# Nanobody variants against a Cryptococcus AA1-like domain-containing protein

The target was an AA1-like domain-containing protein from Cryptococcus, or possibly one domain of it: MLFNAPALFTTTLLALTASTSPVSAIDYRLLANKPGSGSIESFKISFKTQCPFFNPTNNTDANHRSTFFVPGDWQGQNTDSKALVYCTYTNPNGTVFAVTRELVNSLGGSFA

The starting binder was a nanobody (VHH) of 121 residues: EVQLVESGGGLVQPGGSLRLSCAASGFTFSLLVMSWVRQAPGKGLEWIGRIITNGNIKYNPSLKSLVTISRDNSKNTLYLQMNSLRAEDTATYYCATPVYGAESEEYREYWGQGTTVTVSS

This is the structural model for those sequences.
Amino acid sequence: MLFNAPALFTTTLLALTASTSPVSAIDYRLLANKPGSGSIESFKISFKTQCPFFNPTNNTDANHRSTFFVPGDWQGQNTDSKALVYCTYTNPNGTVFAVTRELVNSLGGSFA
Amino acid sequence: EVQLVESGGGLVQPGGSLRLSCAASGFTFSLLVMSWVRQAPGKGLEWIGRIITNGNIKYNPSLKSLVTISRDNSKNTLYLQMNSLRAEDTATYYCATPVYGAESEEYREYWGQGTTVTVSS
């Protein structure tokens, strides 16, 4: 199974539109610190590369739902060291879950 | 950019074993999603499996008992161990990695040139 550009654009657009509505779906964003080594850009690249393929060890039937990575904290500051992020999946029964913490940790990032 | 080079292919007898290697360069190896894919002569591509950054591996269920994927981050190398080889395992074996391009905001798939395995009496 290989990636192509059309699927990426659709996922990116959905992630951007979900971030601020008070009557919309659950806000999955978490504030992450980049890995100690490397730049915020390398963190973004690795996070977005891994997320669509980051199947948790126990759920081989879930499909990638969305990827979100925006440098900066909740006030838009610290864009060179922090990001608001999420990585979500959908189970076959339609329930949504996030692998965000596991993914960030596997990349060497951390949480406050 | 990302370069992938497979090696270890060759002629092997039925029932034999072979380990293929995929050397990667051009970015941080431990942060790659890496896959093995094969193509038998005259056939389409067949996905074998992939490994992600936390070390978890997903296999094609039909091949799971025949193959083992591993990696050595200190050598920037992905491995495919194949056992109990059969004539139908004759194929060109490729490693592949998708990478998100931050500037282009699009995914690119990088492939090696492949290494050929021939299983023949």

Residues are numbered sequentially along each chain, without an antibody numbering scheme. The site on the target comprised a helical stretch carrying I45, K48, T49 and Q50, a loop carrying P52, F53 and F54, and another helical patch at S106 and L107. Of the nanobody's three binding loops, CDR1 lay against Q50, CDR2 covered the two phenylalanines and reached S106 and L107, and CDR3 stretched from I45 to F53.

All structures here were predicted, and all differences in binding were computed from them rather than measured. Each mutant was built on and compared with the best sequence so far, called the working design.

## 1. L32G

With L32G in CDR1, the nanobody was about as likely to bind as before, by the model. L32 had hydrogen-bonded to target Q50 through its backbone, and glycine did the same. A backbone bond needs no particular side chain, which probably explains the tolerance. The starting sequence remained the working design.

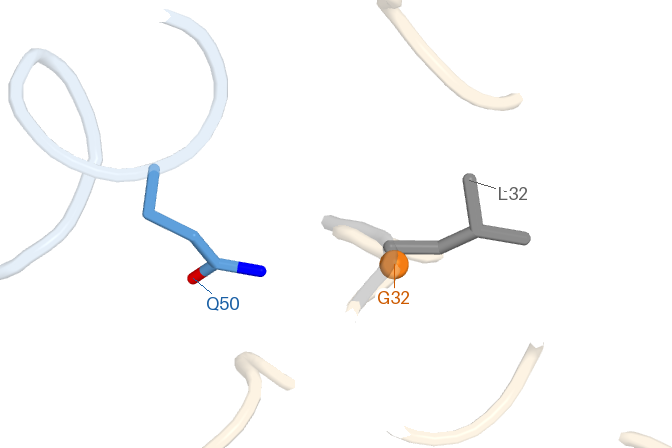
L32G is shown with the old side chain in gray, the new residue in orange and target Q50 in blue. Throughout, dashed lines are the polar contacts of just the one model drawn; the text follows the consensus of the predictions, so the two can differ.

## 2. K58F, Y100L and E105V

The mutant combining K58F, Y100L and E105V came out far behind in the prediction and was dropped. In CDR3, Y100 had rested against target K48 and T49, with a backbone hydrogen bond to T49. Binder K58 had only grazed target T60, and E105 had no consistent partner. The mutant could not be placed reliably. Losing the tyrosine ring was a plausible cause, but that change was not tested alone.

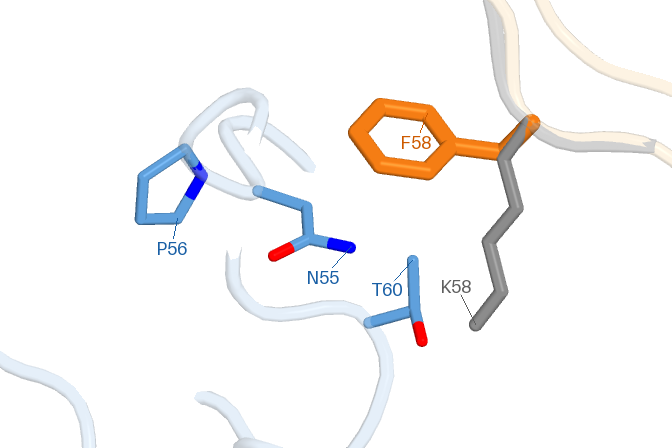
K58F is shown near target N55, P56 and T60, with the mutant laid onto the earlier pose.

## 3. G101D

G101D, in CDR3, came out ahead in the prediction and was carried forward. Neither glycine nor aspartate made a steady contact with the target, so direct contacts did not explain the gain. The pose shifted, however, bringing binder V33 against target T49 and binder P98 against target F9. Aspartate allows fewer backbone conformations than glycine and may have acted by shaping the loop.

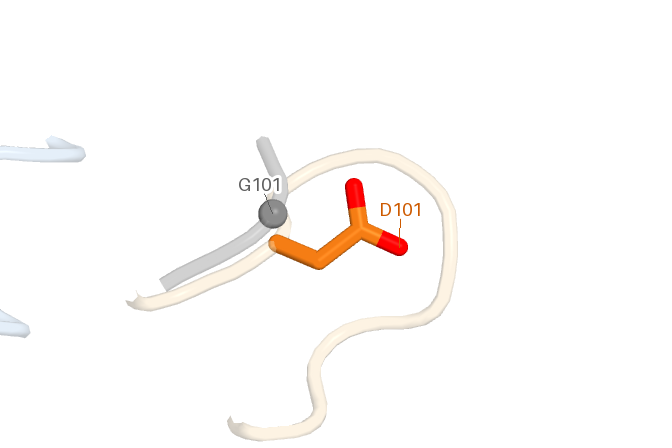
G101D is shown with the old binder laid onto the new pose and no target residue near enough to draw.

## 4. I52Y

By the model, I52Y in CDR2 made the nanobody less likely to bind. Isoleucine had touched target F53 and F54, whereas tyrosine reached only F53. In the shifted pose, binder V33 left target T49 and Q50, and binder R50 traded its hydrogen bond to the F53 backbone for packing against that residue. New contacts, including binder L31 with target Q50, apparently did not make up for this. The working design kept I52.

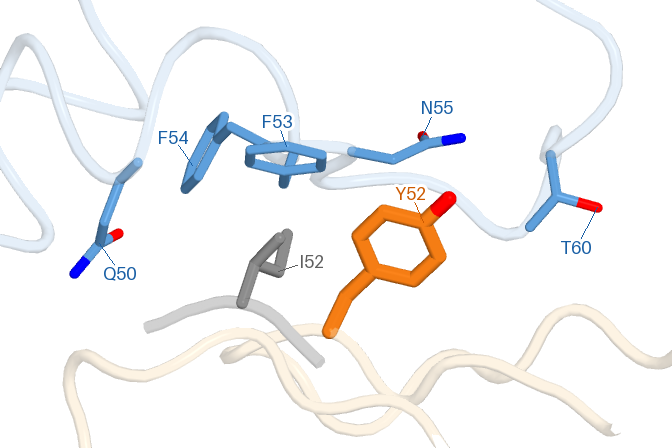
I52Y is shown among target Q50, F53, F54, N55 and T60.

## 5. F27V, I52L and Y100E

Together, F27V, I52L and Y100E fell far behind in the prediction and were discarded. Binder F27 had contacted target I45, I52 the phenylalanine pair, and Y100 target I45, K48 and T49. No dependable pose emerged for the mutant. Glutamate might seem a good partner for K48, but it cannot offer the broad packing surface of a ring. That loss could not be separated from the other changes.

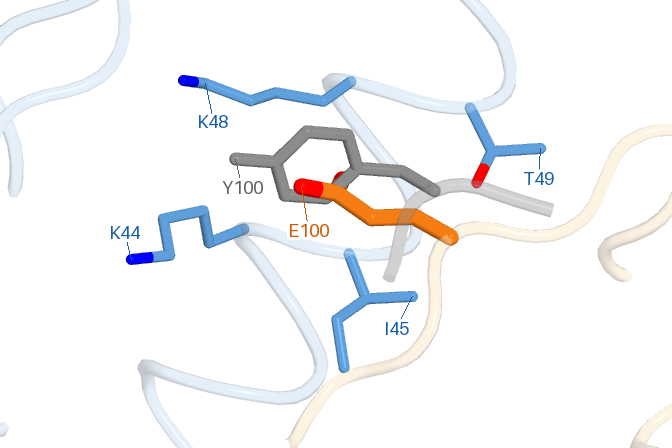
Y100E is overlaid on the earlier pose beside target K44, I45, K48 and T49.

## 6. V33P, I52Y and P98L

The model rated the V33P, I52Y and P98L mutant far less likely to bind. All three original residues had pressed against target F53, and without them the binder's position was uncertain. Reshaping several sides of that ring's seat at once may have spoiled the fit, and moving prolines in or out can also alter a loop's backbone. The working design stood.

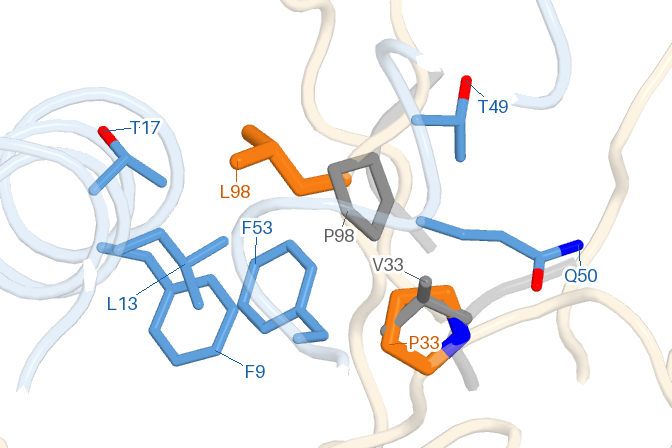
P98L and V33P are shown with target F9, T49, Q50 and F53.

## 7. R50L, T53Y and Y107H

R50L, T53Y and Y107H left the mutant behind in the prediction, and none was kept. Leucine lost the hydrogen bond from R50 to the target F53 backbone. Binder Y53 retained target F54 and hydrogen-bonded to S106, but gave up threonine's contacts with target Q50 and L107. Binder H107 kept the bond to the target K48 backbone and added one to the T49 backbone. The new hydrogen bonds seemingly did not repay what was lost.

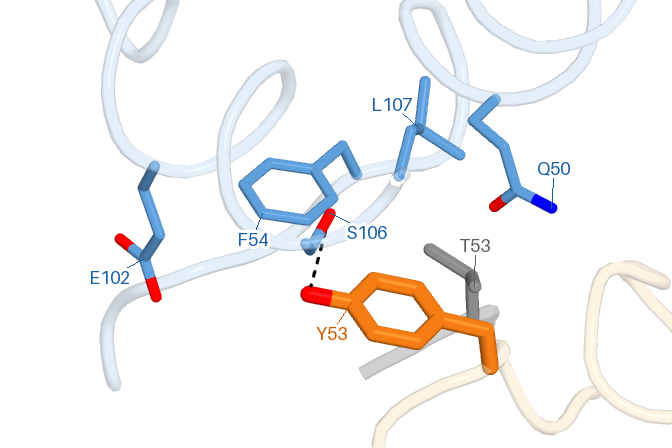
T53Y is shown with target Q50, F54, E102, S106 and L107.

## 8. L32Q, S35T and N54M

A mutant carrying L32Q, S35T and N54M was much less likely to bind, by the model, and was set aside. Binder S35 had lain against target F9 and N54 against target F54, while L32 had only brushed Q50. Methionine often suits an aromatic neighbor, but with no trustworthy structure for the mutant, the contacts left the drop unexplained.

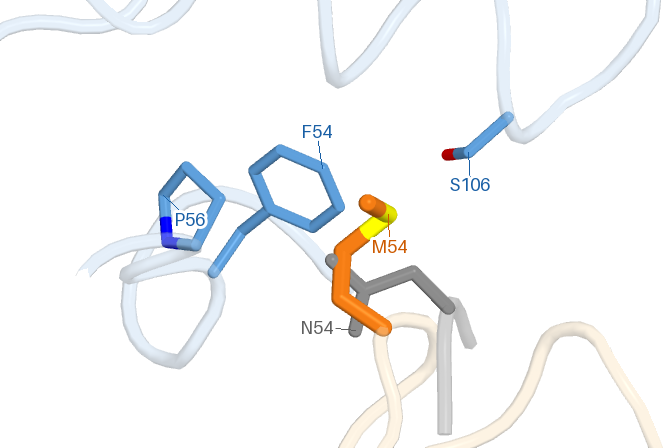
N54M is shown beside target F54, P56 and S106.

## 9. S35F

S35F, in CDR1, came out about level in the prediction. Phenylalanine kept serine's contact with target F9 and also reached F53. Binder N54 gained a hydrogen bond to target E102, and binder E109 one to the F9 backbone, while V33 lost target T49. The added contacts brought no clear predicted benefit, and the working design kept S35.

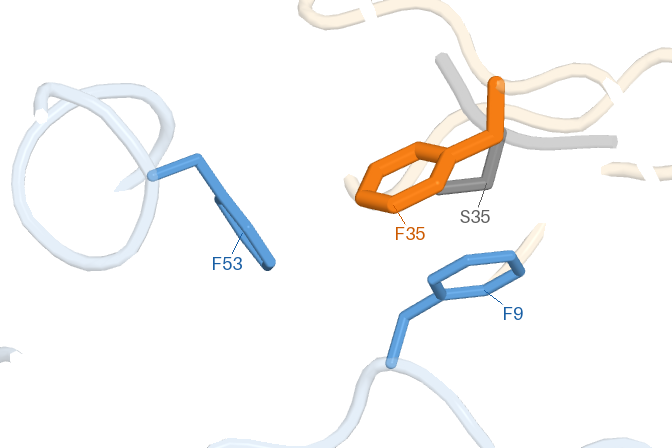
S35F is shown with target F9 and F53.

## 10. L31Y and A102K

Pairing L31Y with A102K put the mutant far behind in the prediction. Binder L31 had packed against target S46 and L107 and made a backbone hydrogen bond to Q50, while A102 had touched target I45. The model could not settle on a pose. Tyrosine may have been too bulky, or lysine's charge may have been unwelcome beside the nonpolar I45. Neither change was retained.

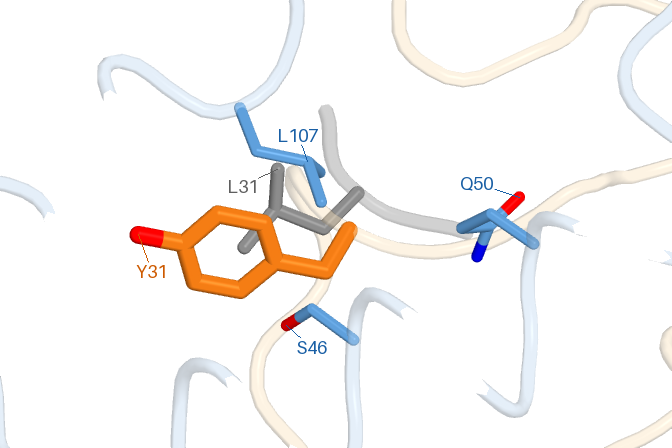
L31Y is shown near target S46, Q50 and L107.

## 11. L31Y, L32T and P98L

With L31Y, L32T and P98L, binding was far less likely, by the model, and the working design stayed as it was. Binder L31 and L32 had sat by target Q50, and P98 against target F9 and F53. The mutant's placement was too uncertain to read new contacts. L31Y and P98L had each appeared in an earlier large loss, which cast suspicion on them without isolating either.

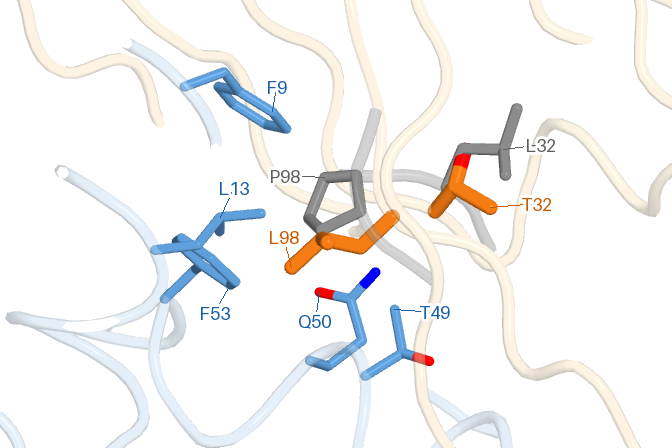
P98L and L32T are overlaid on the earlier pose near target F9, T49, Q50 and F53.

## 12. A96Y, P98L and A102R

The CDR3 changes A96Y, P98L and A102R finished far behind in the prediction and were not adopted. Binder A96 and P98 had contacted target F9, P98 also F53, and A102 target I45. Each compact residue became a larger one, and no convincing pose resulted. Crowding, loss of proline's rigidity and a positive charge near I45 were all possible causes.

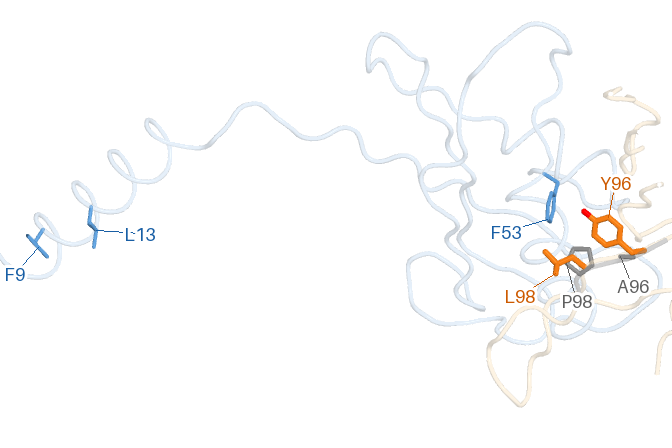
P98L and A96Y are shown with target F9, L13 and F53.

## 13. I52Y and Y107L

I52Y with Y107L came out ahead in the prediction and became the working design, with D101 retained. Binder Y107 had touched target K48 and P52 and hydrogen-bonded to the K48 backbone. Leucine instead settled against target F53 as the pose shifted. Binder Y52 again lost target F54, and binder N56 gained a hydrogen bond to target N58.

Mutant 4 differed from this one only in lacking Y107L, so the leucine earned the credit in this setting. Nonpolar packing on F53 may have been worth more than the tyrosine's contacts.

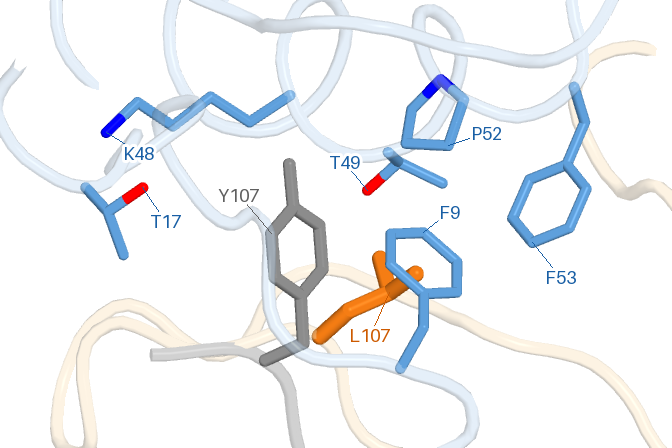
Y107L is shown with target K48, T49, P52 and F53.

## 14. Y52I, T53L and A102L

By the model, Y52I, T53L and A102L made the nanobody more likely to bind, and all three entered the working design. The pose shifted, and the restored I52 regained target F54 alongside F53. Binder T53 had by now only skimmed target Q50, whereas L53 made a backbone hydrogen bond to it and packed against target Q50, S106 and L107. Binder L102 extended alanine's contact with target I45 to E41 and K44.

Leucine can cover nonpolar residues and the carbon stems of charged ones, which may be why it suited both helical surfaces. The share due to each change was not resolved.

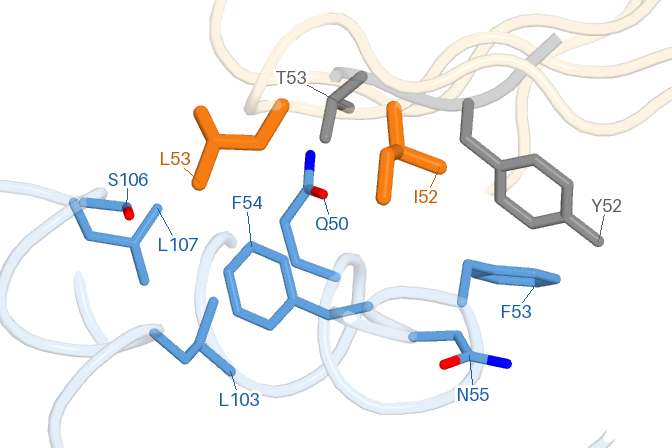
T53L and Y52I are shown with target Q50, F53, F54, S106 and L107.

## 15. L32Y, I52L and L53F

The prediction placed L32Y, I52L and L53F far behind the working design. Binder Y32 picked up target T49, but L52 lost target F54. The new phenylalanine reached target F54 and L103 while losing target L107 and the backbone bond to Q50. Binder V33 also left Q50, and N54 left F54. Since both CDR2 replacements were still hydrophobic, shape may have mattered here. The mutant was dropped.

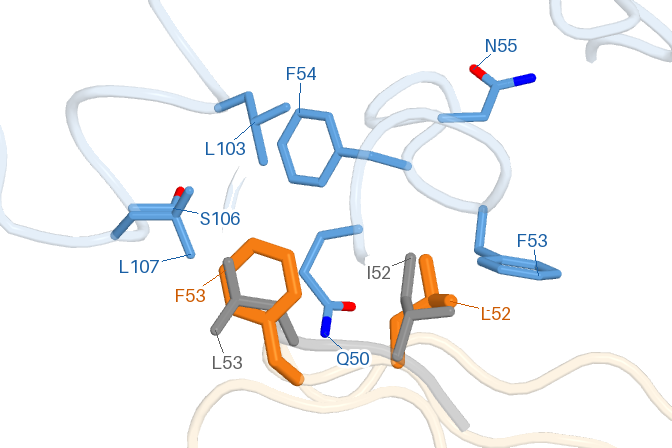
L53F and I52L are shown with target Q50, F53, F54, L103, S106 and L107.

## 16. L31S, V33M and V99H

L31S, V33M and V99H gave a mutant much less likely to bind, by the model, and it too was set aside. Serine lost the backbone bond from position 31 to target Q50, methionine kept target F53 but exchanged Q50 for F3, and histidine leaned on target I45. Binder L53 also lost its bond to Q50, and I52 lost target F53. The loosening around Q50 was a likely contributor, though no single change could be blamed.

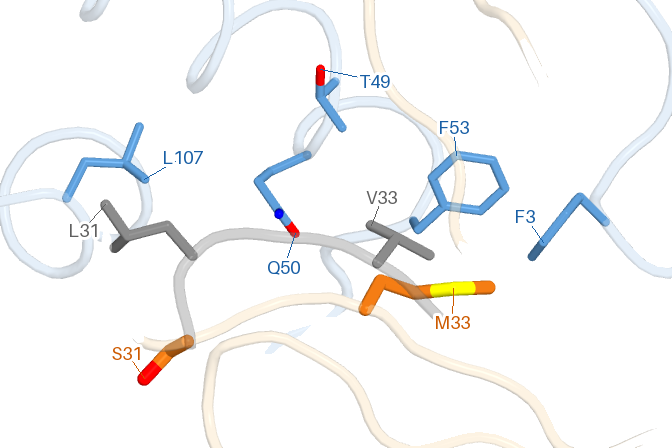
V33M and L31S are shown with target F3, T49, Q50, F53 and L107.

## 17. I52W

I52W came out far behind in the prediction and was not kept. Tryptophan hydrogen-bonded to the target F53 backbone and touched F53 and N55, but lost F54. Binder V33 left target Q50, and binder L53 lost its Q50 bond and its contact with S106. The large ring probably displaced its neighbors at a cost beyond what the new bond returned.

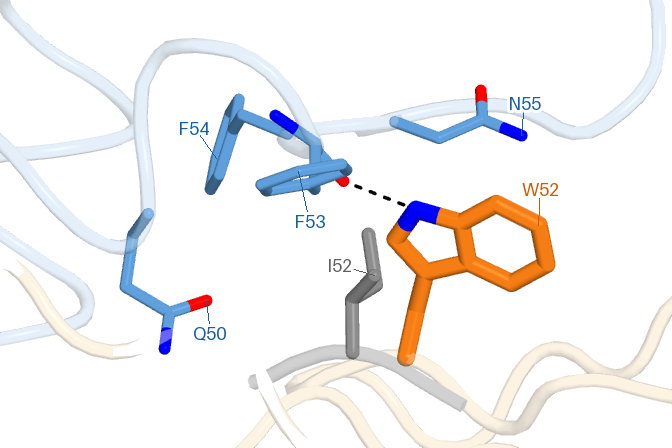
I52W is shown among target Q50, F53, F54 and N55.

## The final design and what the target wants

Mutant 14 was the best overall. It differed from the start by T53L, G101D, A102L and Y107L, and was far more likely to bind, by the model, with a confidently predicted interface.

Its sequence was: EVQLVESGGGLVQPGGSLRLSCAASGFTFSLLVMSWVRQAPGKGLEWIGRIILNGNIKYNPSLKSLVTISRDNSKNTLYLQMNSLRAEDTATYYCATPVYDLESEELREYWGQGTTVTVSS

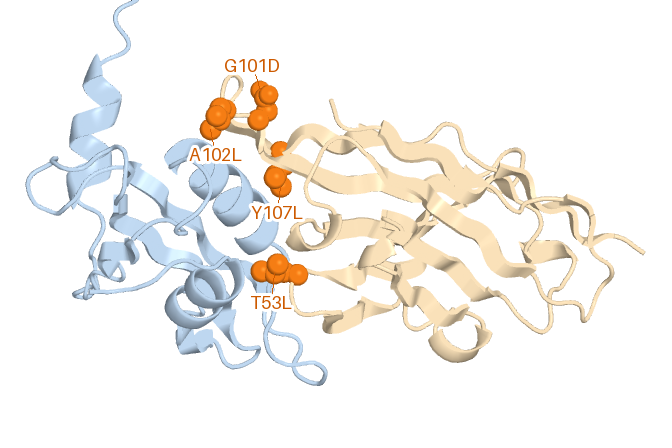
The final complex is shown with the target in pale blue, the binder in pale orange and the side chains from T53L, G101D, A102L and Y107L as orange spheres.

The predictions favored a close, largely nonpolar fit around target F53 and F54. Binder V33, R50, I52, P98 and L107 surrounded F53, while I52 and N54 covered F54. Isoleucine was preferred to tyrosine or tryptophan at position 52, and leucine to tyrosine at 107 where they were compared.

They also favored backbone hydrogen bonds from binder L31 and L53 to target Q50, and from Y100 to target T49. Leucines at 53 and 102 and the aromatic Y100 covered the helical surfaces. Aspartate was preferred to glycine at 101 despite making no steady contact, while L32G and S35F made little difference.

The clearest thing to avoid, by the model, was a large aromatic residue at binder position 52. Aromatics at 31 or 53, positive charge at 102, leucine at 98 and replacements of Y100 also fared poorly, but only in combinations, so those warnings are less certain. Added hydrogen bonds brought no predicted gain when the fit around target Q50 and F54 was disturbed, unless, as in mutant 13, another change compensated.